The target is the ethyl tert-butyl ether degradation protein EthD, from Sphingobium.

Target sequence: MKEYVYVVHTRPLPGREDDFNKWYSDEHLADVVALPGFVAAQRYRIADPADPKSPERIYLSTYTMRTDDPQAALDHMHKLVASGEMHVTDAVEVSDAVAHLYEVITPVVTAD

Starting nanobody, numbered sequentially along the chain: QVQLQESGGGLVQAGGSLRLSCTVSGRTSNPFFMGWFRQAAGKGREFVAAMLTLYGSSYHTDSVKGRFTISKDSAKNTMYLQMNSLKPEDTAVYYCAHASYNGAVSDAGGYDNWGQGTQVTVSS

A model of the two together, with the target as the first chain:
Amino acid sequence: MKEYVYVVHTRPLPGREDDFNKWYSDEHLADVVALPGFVAAQRYRIADPADPKSPERIYLSTYTMRTDDPQAALDHMHKLVASGEMHVTDAVEVSDAVAHLYEVITPVVTAD
Amino acid sequence: QVQLQESGGGLVQAGGSLRLSCTVSGRTSNPFFMGWFRQAAGKGREFVAAMLTLYGSSYHTDSVKGRFTISKDSAKNTMYLQMNSLKPEDTAVYYCAHASYNGAVSDAGGYDNWGQGTQVTVSS
Repeated sequence: MKEYVYVVHTRPLPGREDDFNKWYSDEHLADVVALPGFVAAQRYRIADPADPKSPERIYLSTYTMRTDDPQAALDHMHKLVASGEMHVTDAVEVSDAVAHLYEVITPVVTAD
Repeated sequence: QVQLQESGGGLVQAGGSLRLSCTVSGRTSNPFFMGWFRQAAGKGREFVAAMLTLYGSSYHTDSVKGRFTISKDSAKNTMYLQMNSLKPEDTAVYYCAHASYNGAVSDAGGYDNWGQGTQVTVSS
């Protein structure tokens, strides 16, 4: 099996940041990781934003995947959203979300 | 307030093609998904195709799979339905629709804004 990381940049709708973060952190990561082909997930935000009140605060999610067919695993997740079986908050800005699938090309390199 | 305007309908011979357009306007739109439905004379509104905005994935009813393609042009706020290999049974009024909430893309009840419709007539 090959390893991948699926990288997603999203942001909340104005005034909805708490709802967005609660759904993402408390619910969504676990829902995705429970699916075949996903093994881990983590969320990030910009550590030192130039303007902490900026509506441009973008959040990052990473999903580690181990699968022979990463596109099929993603298609399965998307189908669960499209059927209404996987809950997605109405607090997410959907029009400018960005996602990319990356293949792992090195082992983890650690410091001593 | 979201406003939807369809265009591109018309009369076409069987085997022909049409491309429908749905232009979205309004300042508060956050379209979780957008879809195309159709209504033939004497029938209810039937799901044709939809696009899930967050992931860019598309879904089609079985009778149009492989013949119809949904796409979007975000710069123009326009969704398209490319209809190829048209059959007389595709004759209907085609509606575009916008959903502000997550739910099943094939469920017409989940869409909260609709266009006025555009007639597609396929002659045999």

Every structure and binding effect described here is computed, and none is measured.

Relative to the starting design, which is the first baseline, N102F is predicted to bind far worse. In the binder's CDR3, N102 rests against target V88, but with phenylalanine there the model finds no reliable complex. The site may not accommodate a large ring with no polar groups.

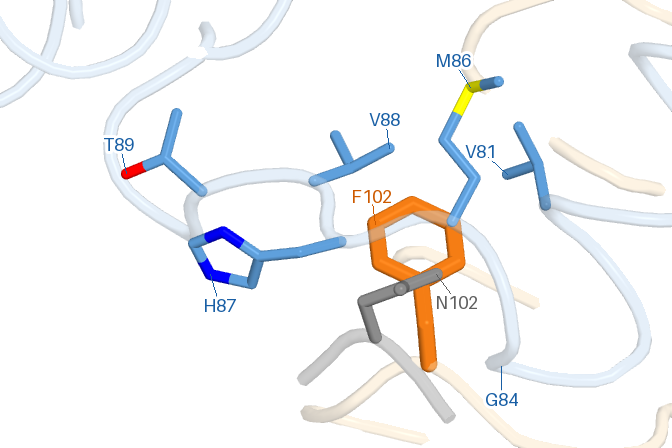
N102F near target M86, H87 and V88, with the old side chain gray, the new one orange and target residues blue. Throughout, dashed lines are the polar contacts of just the one model drawn; only those that persist from model to model count as bonds in the text.

Predicted affinity after F32S is greatly reduced. This CDR1 phenylalanine lies across a target loop, touching V88, T89, D90, V92 and V94, and the serine variant cannot be placed with confidence. A small hydroxyl side chain probably cannot replace the ring's broad nonpolar surface.

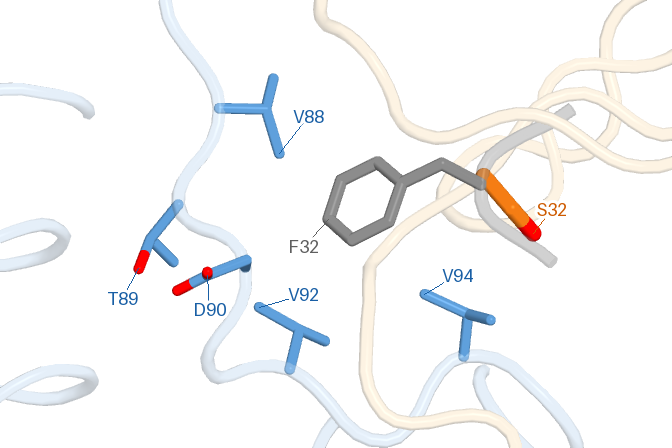
F32S beside target V88, D90, V92 and V94.

In the L54Y mutant, computed binding is sharply diminished. Binder L54, in CDR2, sits against target V94, a natural pairing of aliphatic side chains. Tyrosine yields no dependable binding arrangement, perhaps because its longer, rigid side chain does not fit.

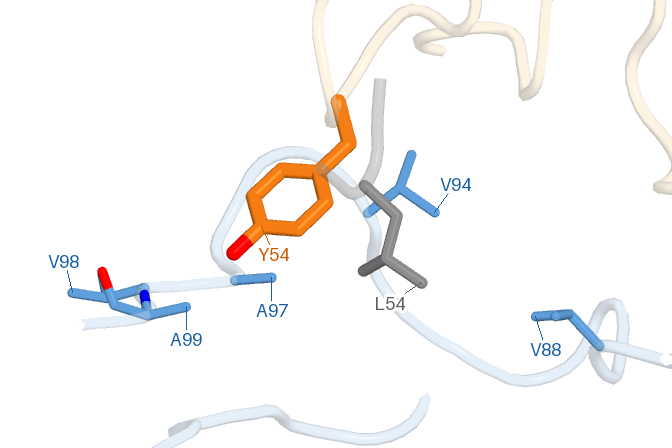
L54Y with target V88, V94 and A97.

Per the model, A104S probably leaves recognition of the target intact. Alanine and serine at this CDR3 position both touch target S83, so the added hydroxyl seems tolerated without contributing much. The starting design remains the baseline.

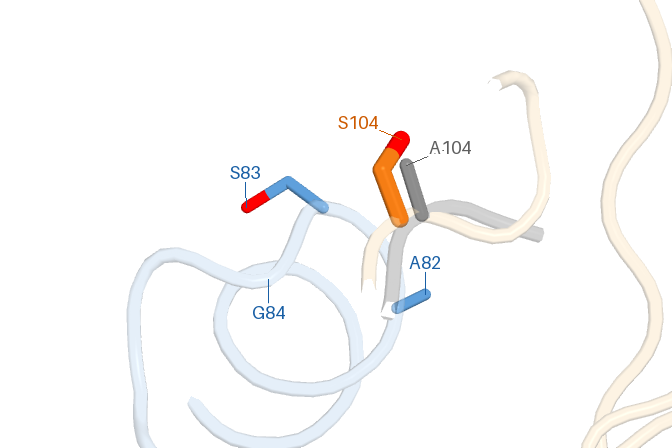
A104S next to target A82, S83 and G84.

The predicted affinity of the T53V variant comes out ahead, and it becomes the baseline. Replacing a hydroxyl with a methyl actually loosens this CDR2 residue's contact with target V94. Elsewhere, binder F32 leaves target D90, V92 and V94 and meets V81, while binder N102 gains contact with target H87. The benefit may therefore come from the interface resettling, since position 53 itself touches less.

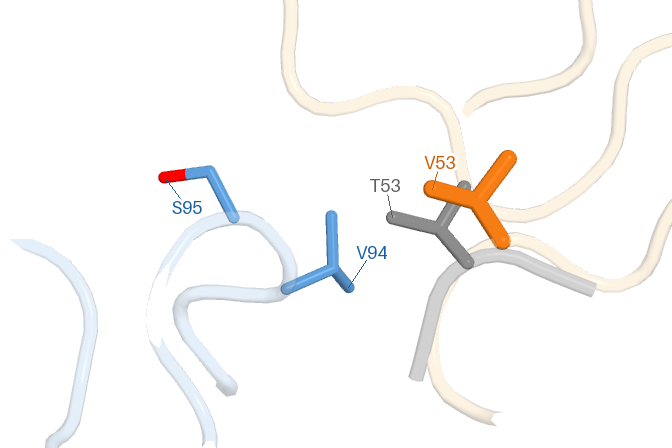
T53V beside target V94 and S95.

The binder bearing N102A is predicted to underperform the baseline. Here N102 hydrogen-bonds to the backbone of target V81, M86 and V88 and lies against H87 and V88. Alanine only grazes V88, and binder A104 also loses its contact with target S83. Together with the phenylalanine result, this suggests that position 102 needs a hydrogen-bonding side chain.

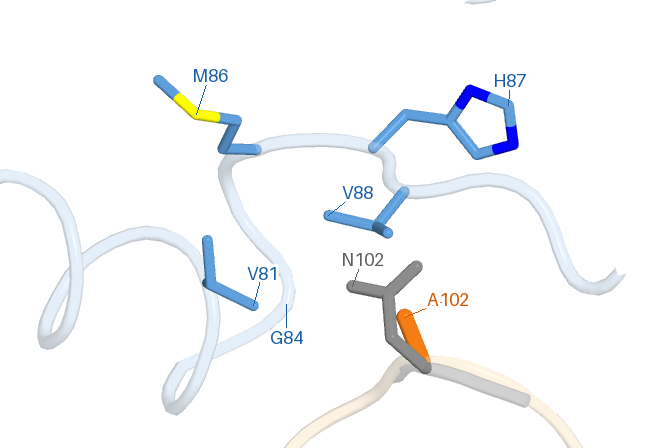
N102A among target V81, M86, H87 and V88.

Relative to the baseline, Y59S is expected to bind far worse. This CDR2 tyrosine hydrogen-bonds to the backbone of target H78 and leans on K79 and A82 in the same helix. The serine variant gives no trustworthy complex. It keeps a hydroxyl, but presumably lacks both the reach and the ring surface for these contacts.

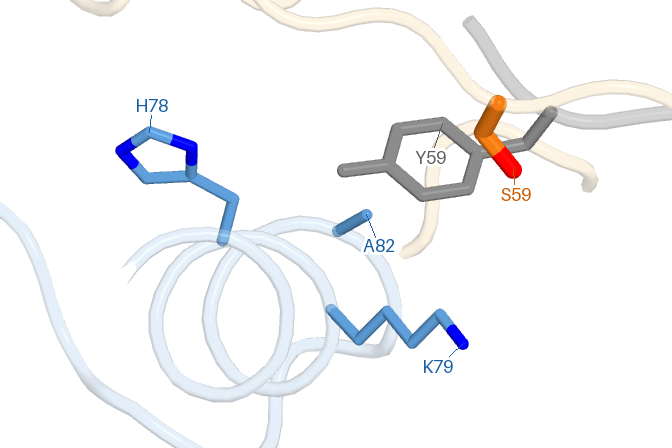
Y59S with target H78, K79 and A82.

Modelled affinity after V105I is greatly improved, making this variant the baseline. Both residues at this CDR3 position touch target A82 and share a backbone-to-backbone hydrogen bond with it. Binder F32 regains target V94, while binder Y101 and A104 lose their contacts with target D90 and S83, respectively. Isoleucine's extra carbon may fill the space by A82 better, though the contacts do not explain so large a gain.

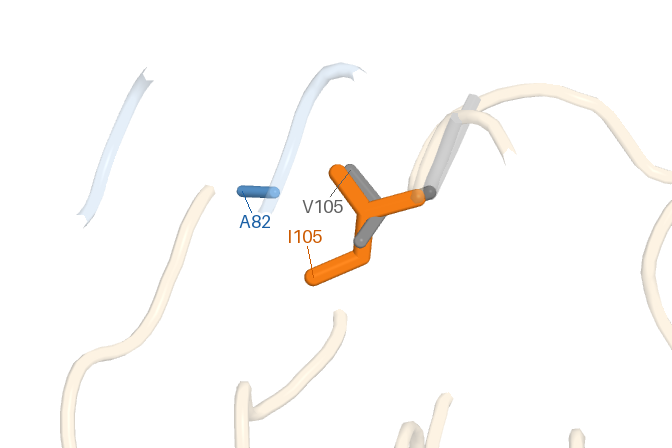
V105I against target A82.

In the L52D mutant, predicted binding is severely diminished. Binder L52, in CDR2, nestles against H78, V81 and A82 on the target helix, whereas aspartate only brushes H78 and V81. The likely costs are lost hydrophobic contact and a charge placed against a largely nonpolar patch.

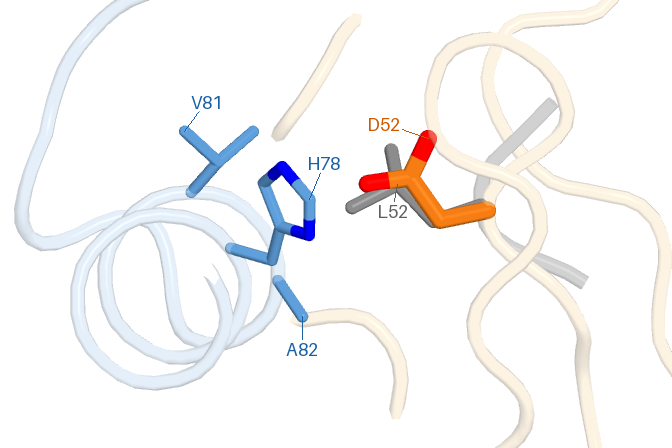
L52D facing target H78, V81 and A82.

Per the model, L54D probably impairs recognition severely. The binder's leucine touches target V94, and with aspartate no convincing complex emerges. A carboxylate is a poor partner for valine, so nonpolar character may matter here as well as size.

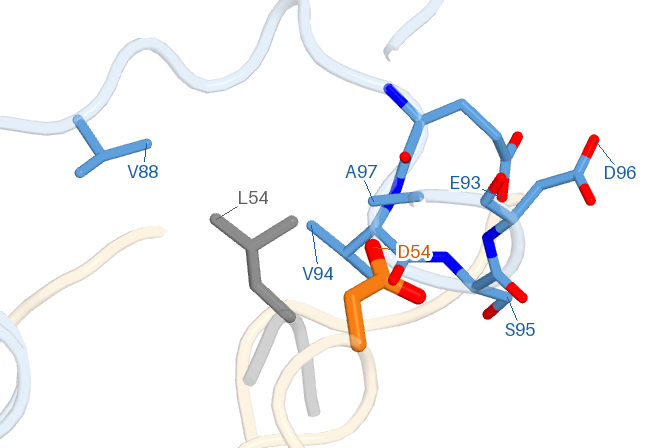
L54D, laid onto the earlier design's pose, near target E93, V94 and D96.

The computed affinity of the A104F variant comes out behind the baseline. Binder A104 now only skims target A82, S83 and G84, while phenylalanine makes fuller contact with S83. More contact does not help here, possibly because a small polar residue offers little to a large hydrophobic ring.

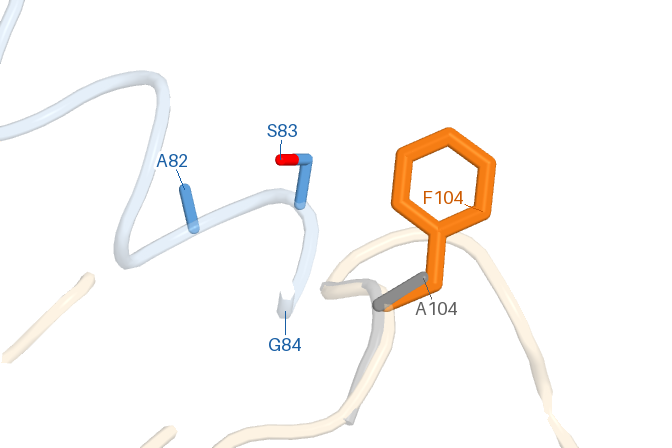
A104F beside target A82, S83 and G84.

The binder bearing F32L+F33P+V53F+Y55W is predicted to fall far short of the baseline. Before these changes, binder F32 touches target V81, V88 and V94, and its CDR1 neighbour F33 touches A82. In CDR2, V53 meets target V94, and Y55 lies along target M77, H78 and V81. The variant has no reliable placement. It removes aromatic rings from CDR1 and adds bulk to CDR2, but no single change can be blamed.

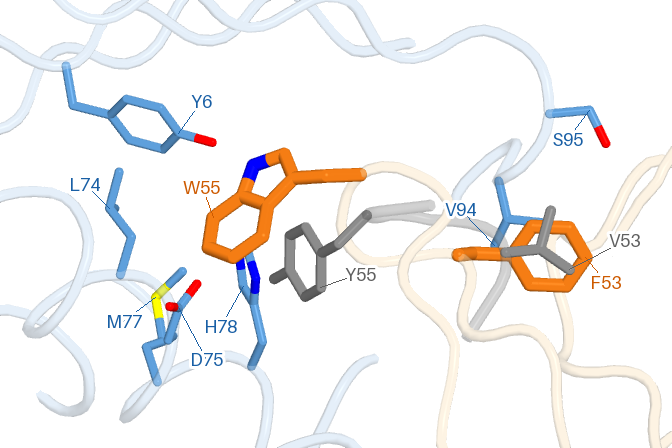
Y55W and V53F, laid onto the earlier design's pose, with target Y6, M77, H78 and V94.

Relative to the baseline, S29P+S57T+S58T+A104N is predicted to bind better, and all its changes carry forward. Binder positions 29, in CDR1, and 58, in CDR2, have no lasting target contact before or after. T57 settles against target H78, which serine only grazed, and N104 makes firmer contact with target S83 than alanine did. These contacts may help, and proline may stiffen CDR1, but the contributions cannot be separated.

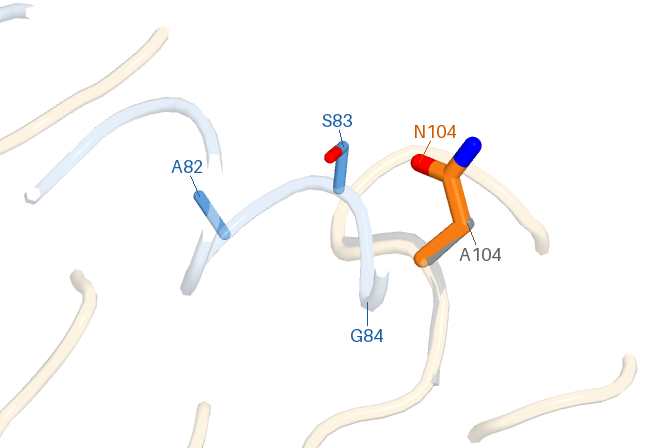
A104N with target A82, S83 and G84.

Predicted affinity after N102E is improved, and this variant takes over as the baseline. Asparagine hydrogen-bonds to the backbone of target V81, M86 and V88. Glutamate keeps the V88 bond, gives up the others, and hydrogen-bonds to target H87 while still lying against it. Binder F32 also slips off target V94. A carboxylate pairs well with histidine, which may outweigh these losses and fits the apparent need for polar chemistry at 102.

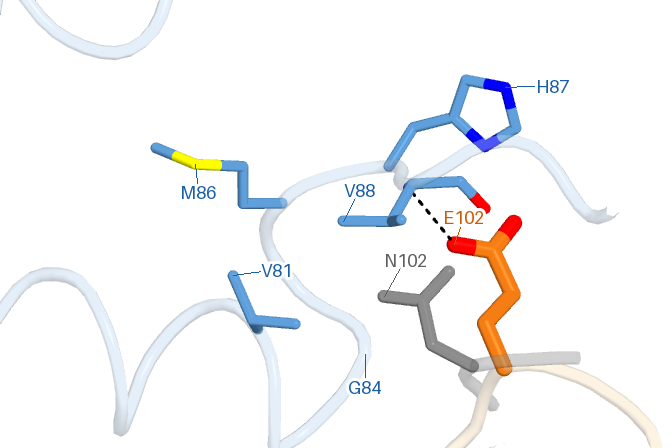
N102E among target V81, M86, H87 and V88.

In the N30G+L52M+E102W+N104L mutant, computed binding is drastically diminished. In the baseline, CDR1 residue N30 touches target L13 and E93 and hydrogen-bonds to the backbone of V92 and V94. Binder L52 covers the target helix, E102 bonds to target H87 and V88, and N104 touches target S83. The model cannot settle on a complex for the variant. Losing the polar side chains at 30 and 102 is a plausible cause, though neither is isolated.

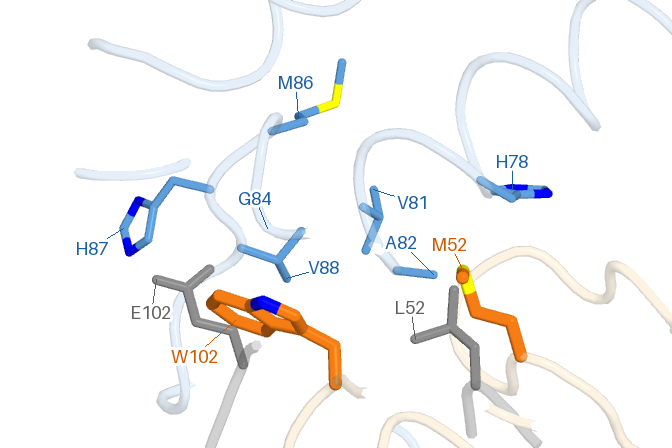
E102W and L52M with target H78, V81, A82, H87 and V88.

Per the model, F33I probably weakens recognition greatly. Binder F33 rests on target A82, and the isoleucine variant has no credible bound position. Both side chains are hydrophobic, so the ring's size or flat shape may be what counts, perhaps also in supporting the nearby binder loops.

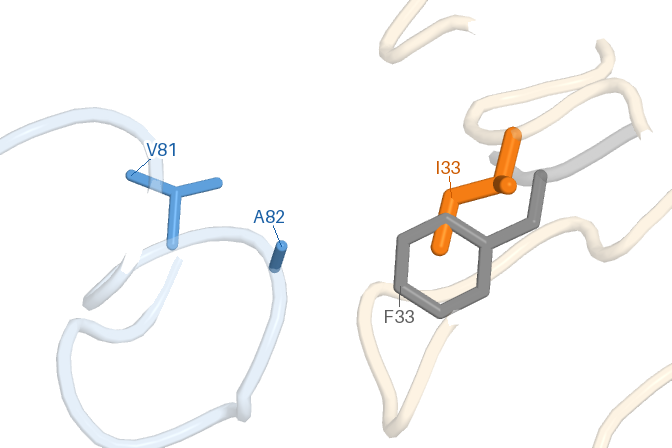
F33I near target V81 and A82.

The expected affinity of the P31I variant comes out behind the baseline. Both residues at this CDR1 position make only glancing contact with target V94, so the contacts do not explain the loss. Proline may hold the loop in a shape that suits binder N30 and F32.

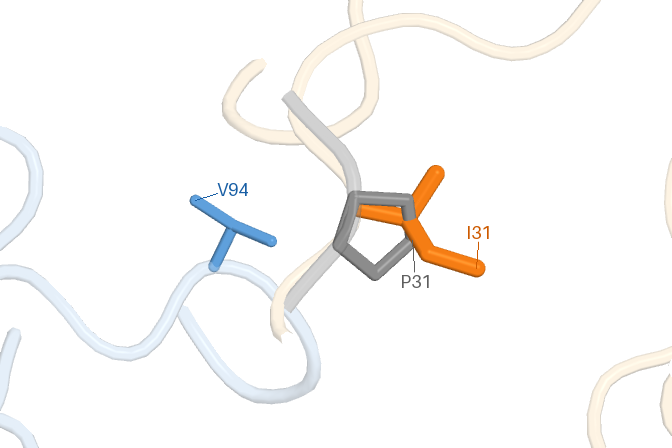
P31I beside target V94.

The binder bearing L54V is predicted to underperform the baseline by a wide margin. Valine still touches target V94, and binder Y55 gains contact with target V81, so the contacts give no clear reason. With tyrosine and aspartate also faring badly, the site seems to need leucine's particular length and shape.

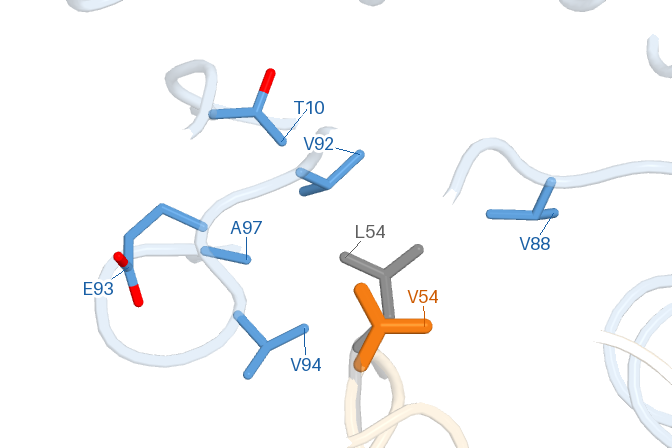
L54V with target T10, V88, V94 and A97.

Relative to the baseline, L52T is predicted to bind far worse. The binder's leucine spans target H78, V81 and A82, while threonine gives no dependable complex. As with aspartate, a shorter and more polar side chain probably cannot cover this patch.

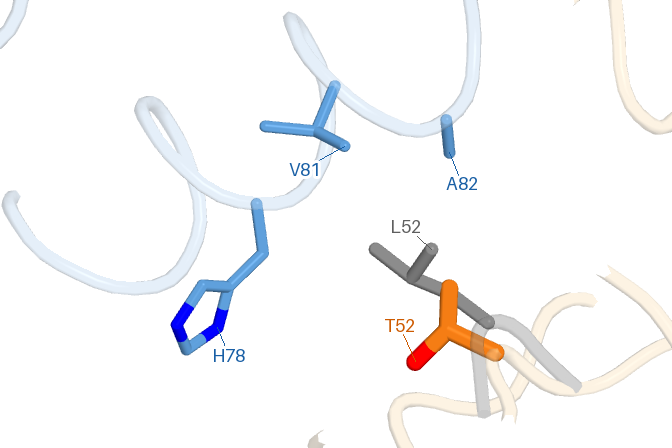
L52T, laid onto the earlier design's pose, facing target H78, V81 and A82.

The best design overall carries S29P+T53V+S57T+S58T+N102E+A104N+V105I. It is predicted to bind far better than the starting nanobody, and its interface is modelled with confidence.

Final sequence: QVQLQESGGGLVQAGGSLRLSCTVSGRTPNPFFMGWFRQAAGKGREFVAAMLVLYGTTYHTDSVKGRFTISKDSAKNTMYLQMNSLKPEDTAVYYCAHASYEGNISDAGGYDNWGQGTQVTVSS

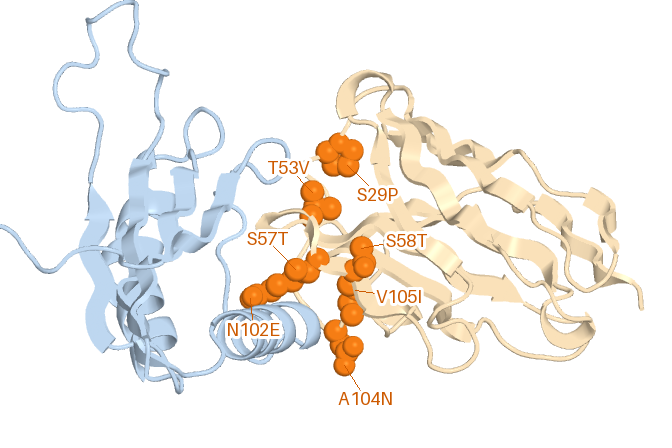
The final complex, with the target pale blue, the binder pale orange and side chains that differ from the start shown as orange spheres.

The predictions favor a binder that covers the target helix from M77 to S83 with hydrophobic and aromatic side chains. That means L52 against target H78, V81 and A82, F33 and I105 against A82, and Y59 reaching the H78 backbone. Binder Y55 also lies on this helix, though it is never changed alone. Toward the following target loop, the model favors F32 against V81 and V88, and specifically leucine at 54 against V94. It also prefers valine to threonine at 53, and proline to isoleucine at 31.

Polar contacts complete the predicted interface. Binder position 102 does best with glutamate, bonding to target H87 and the V88 backbone. Binder N30 holds the backbone of target V92 and V94, although its contribution is not isolated. Position 104, by target S83, accepts alanine or serine and carries asparagine in the best design.

The predictions argue against short polar or charged residues at binder positions 32, 52, 54 and 59, against isoleucine at 33, and against large rings at 54, 102 and 104. Even conservative changes need individual attention, since a single carbon added at 105 or removed at 54 shifts predicted binding greatly, in opposite directions.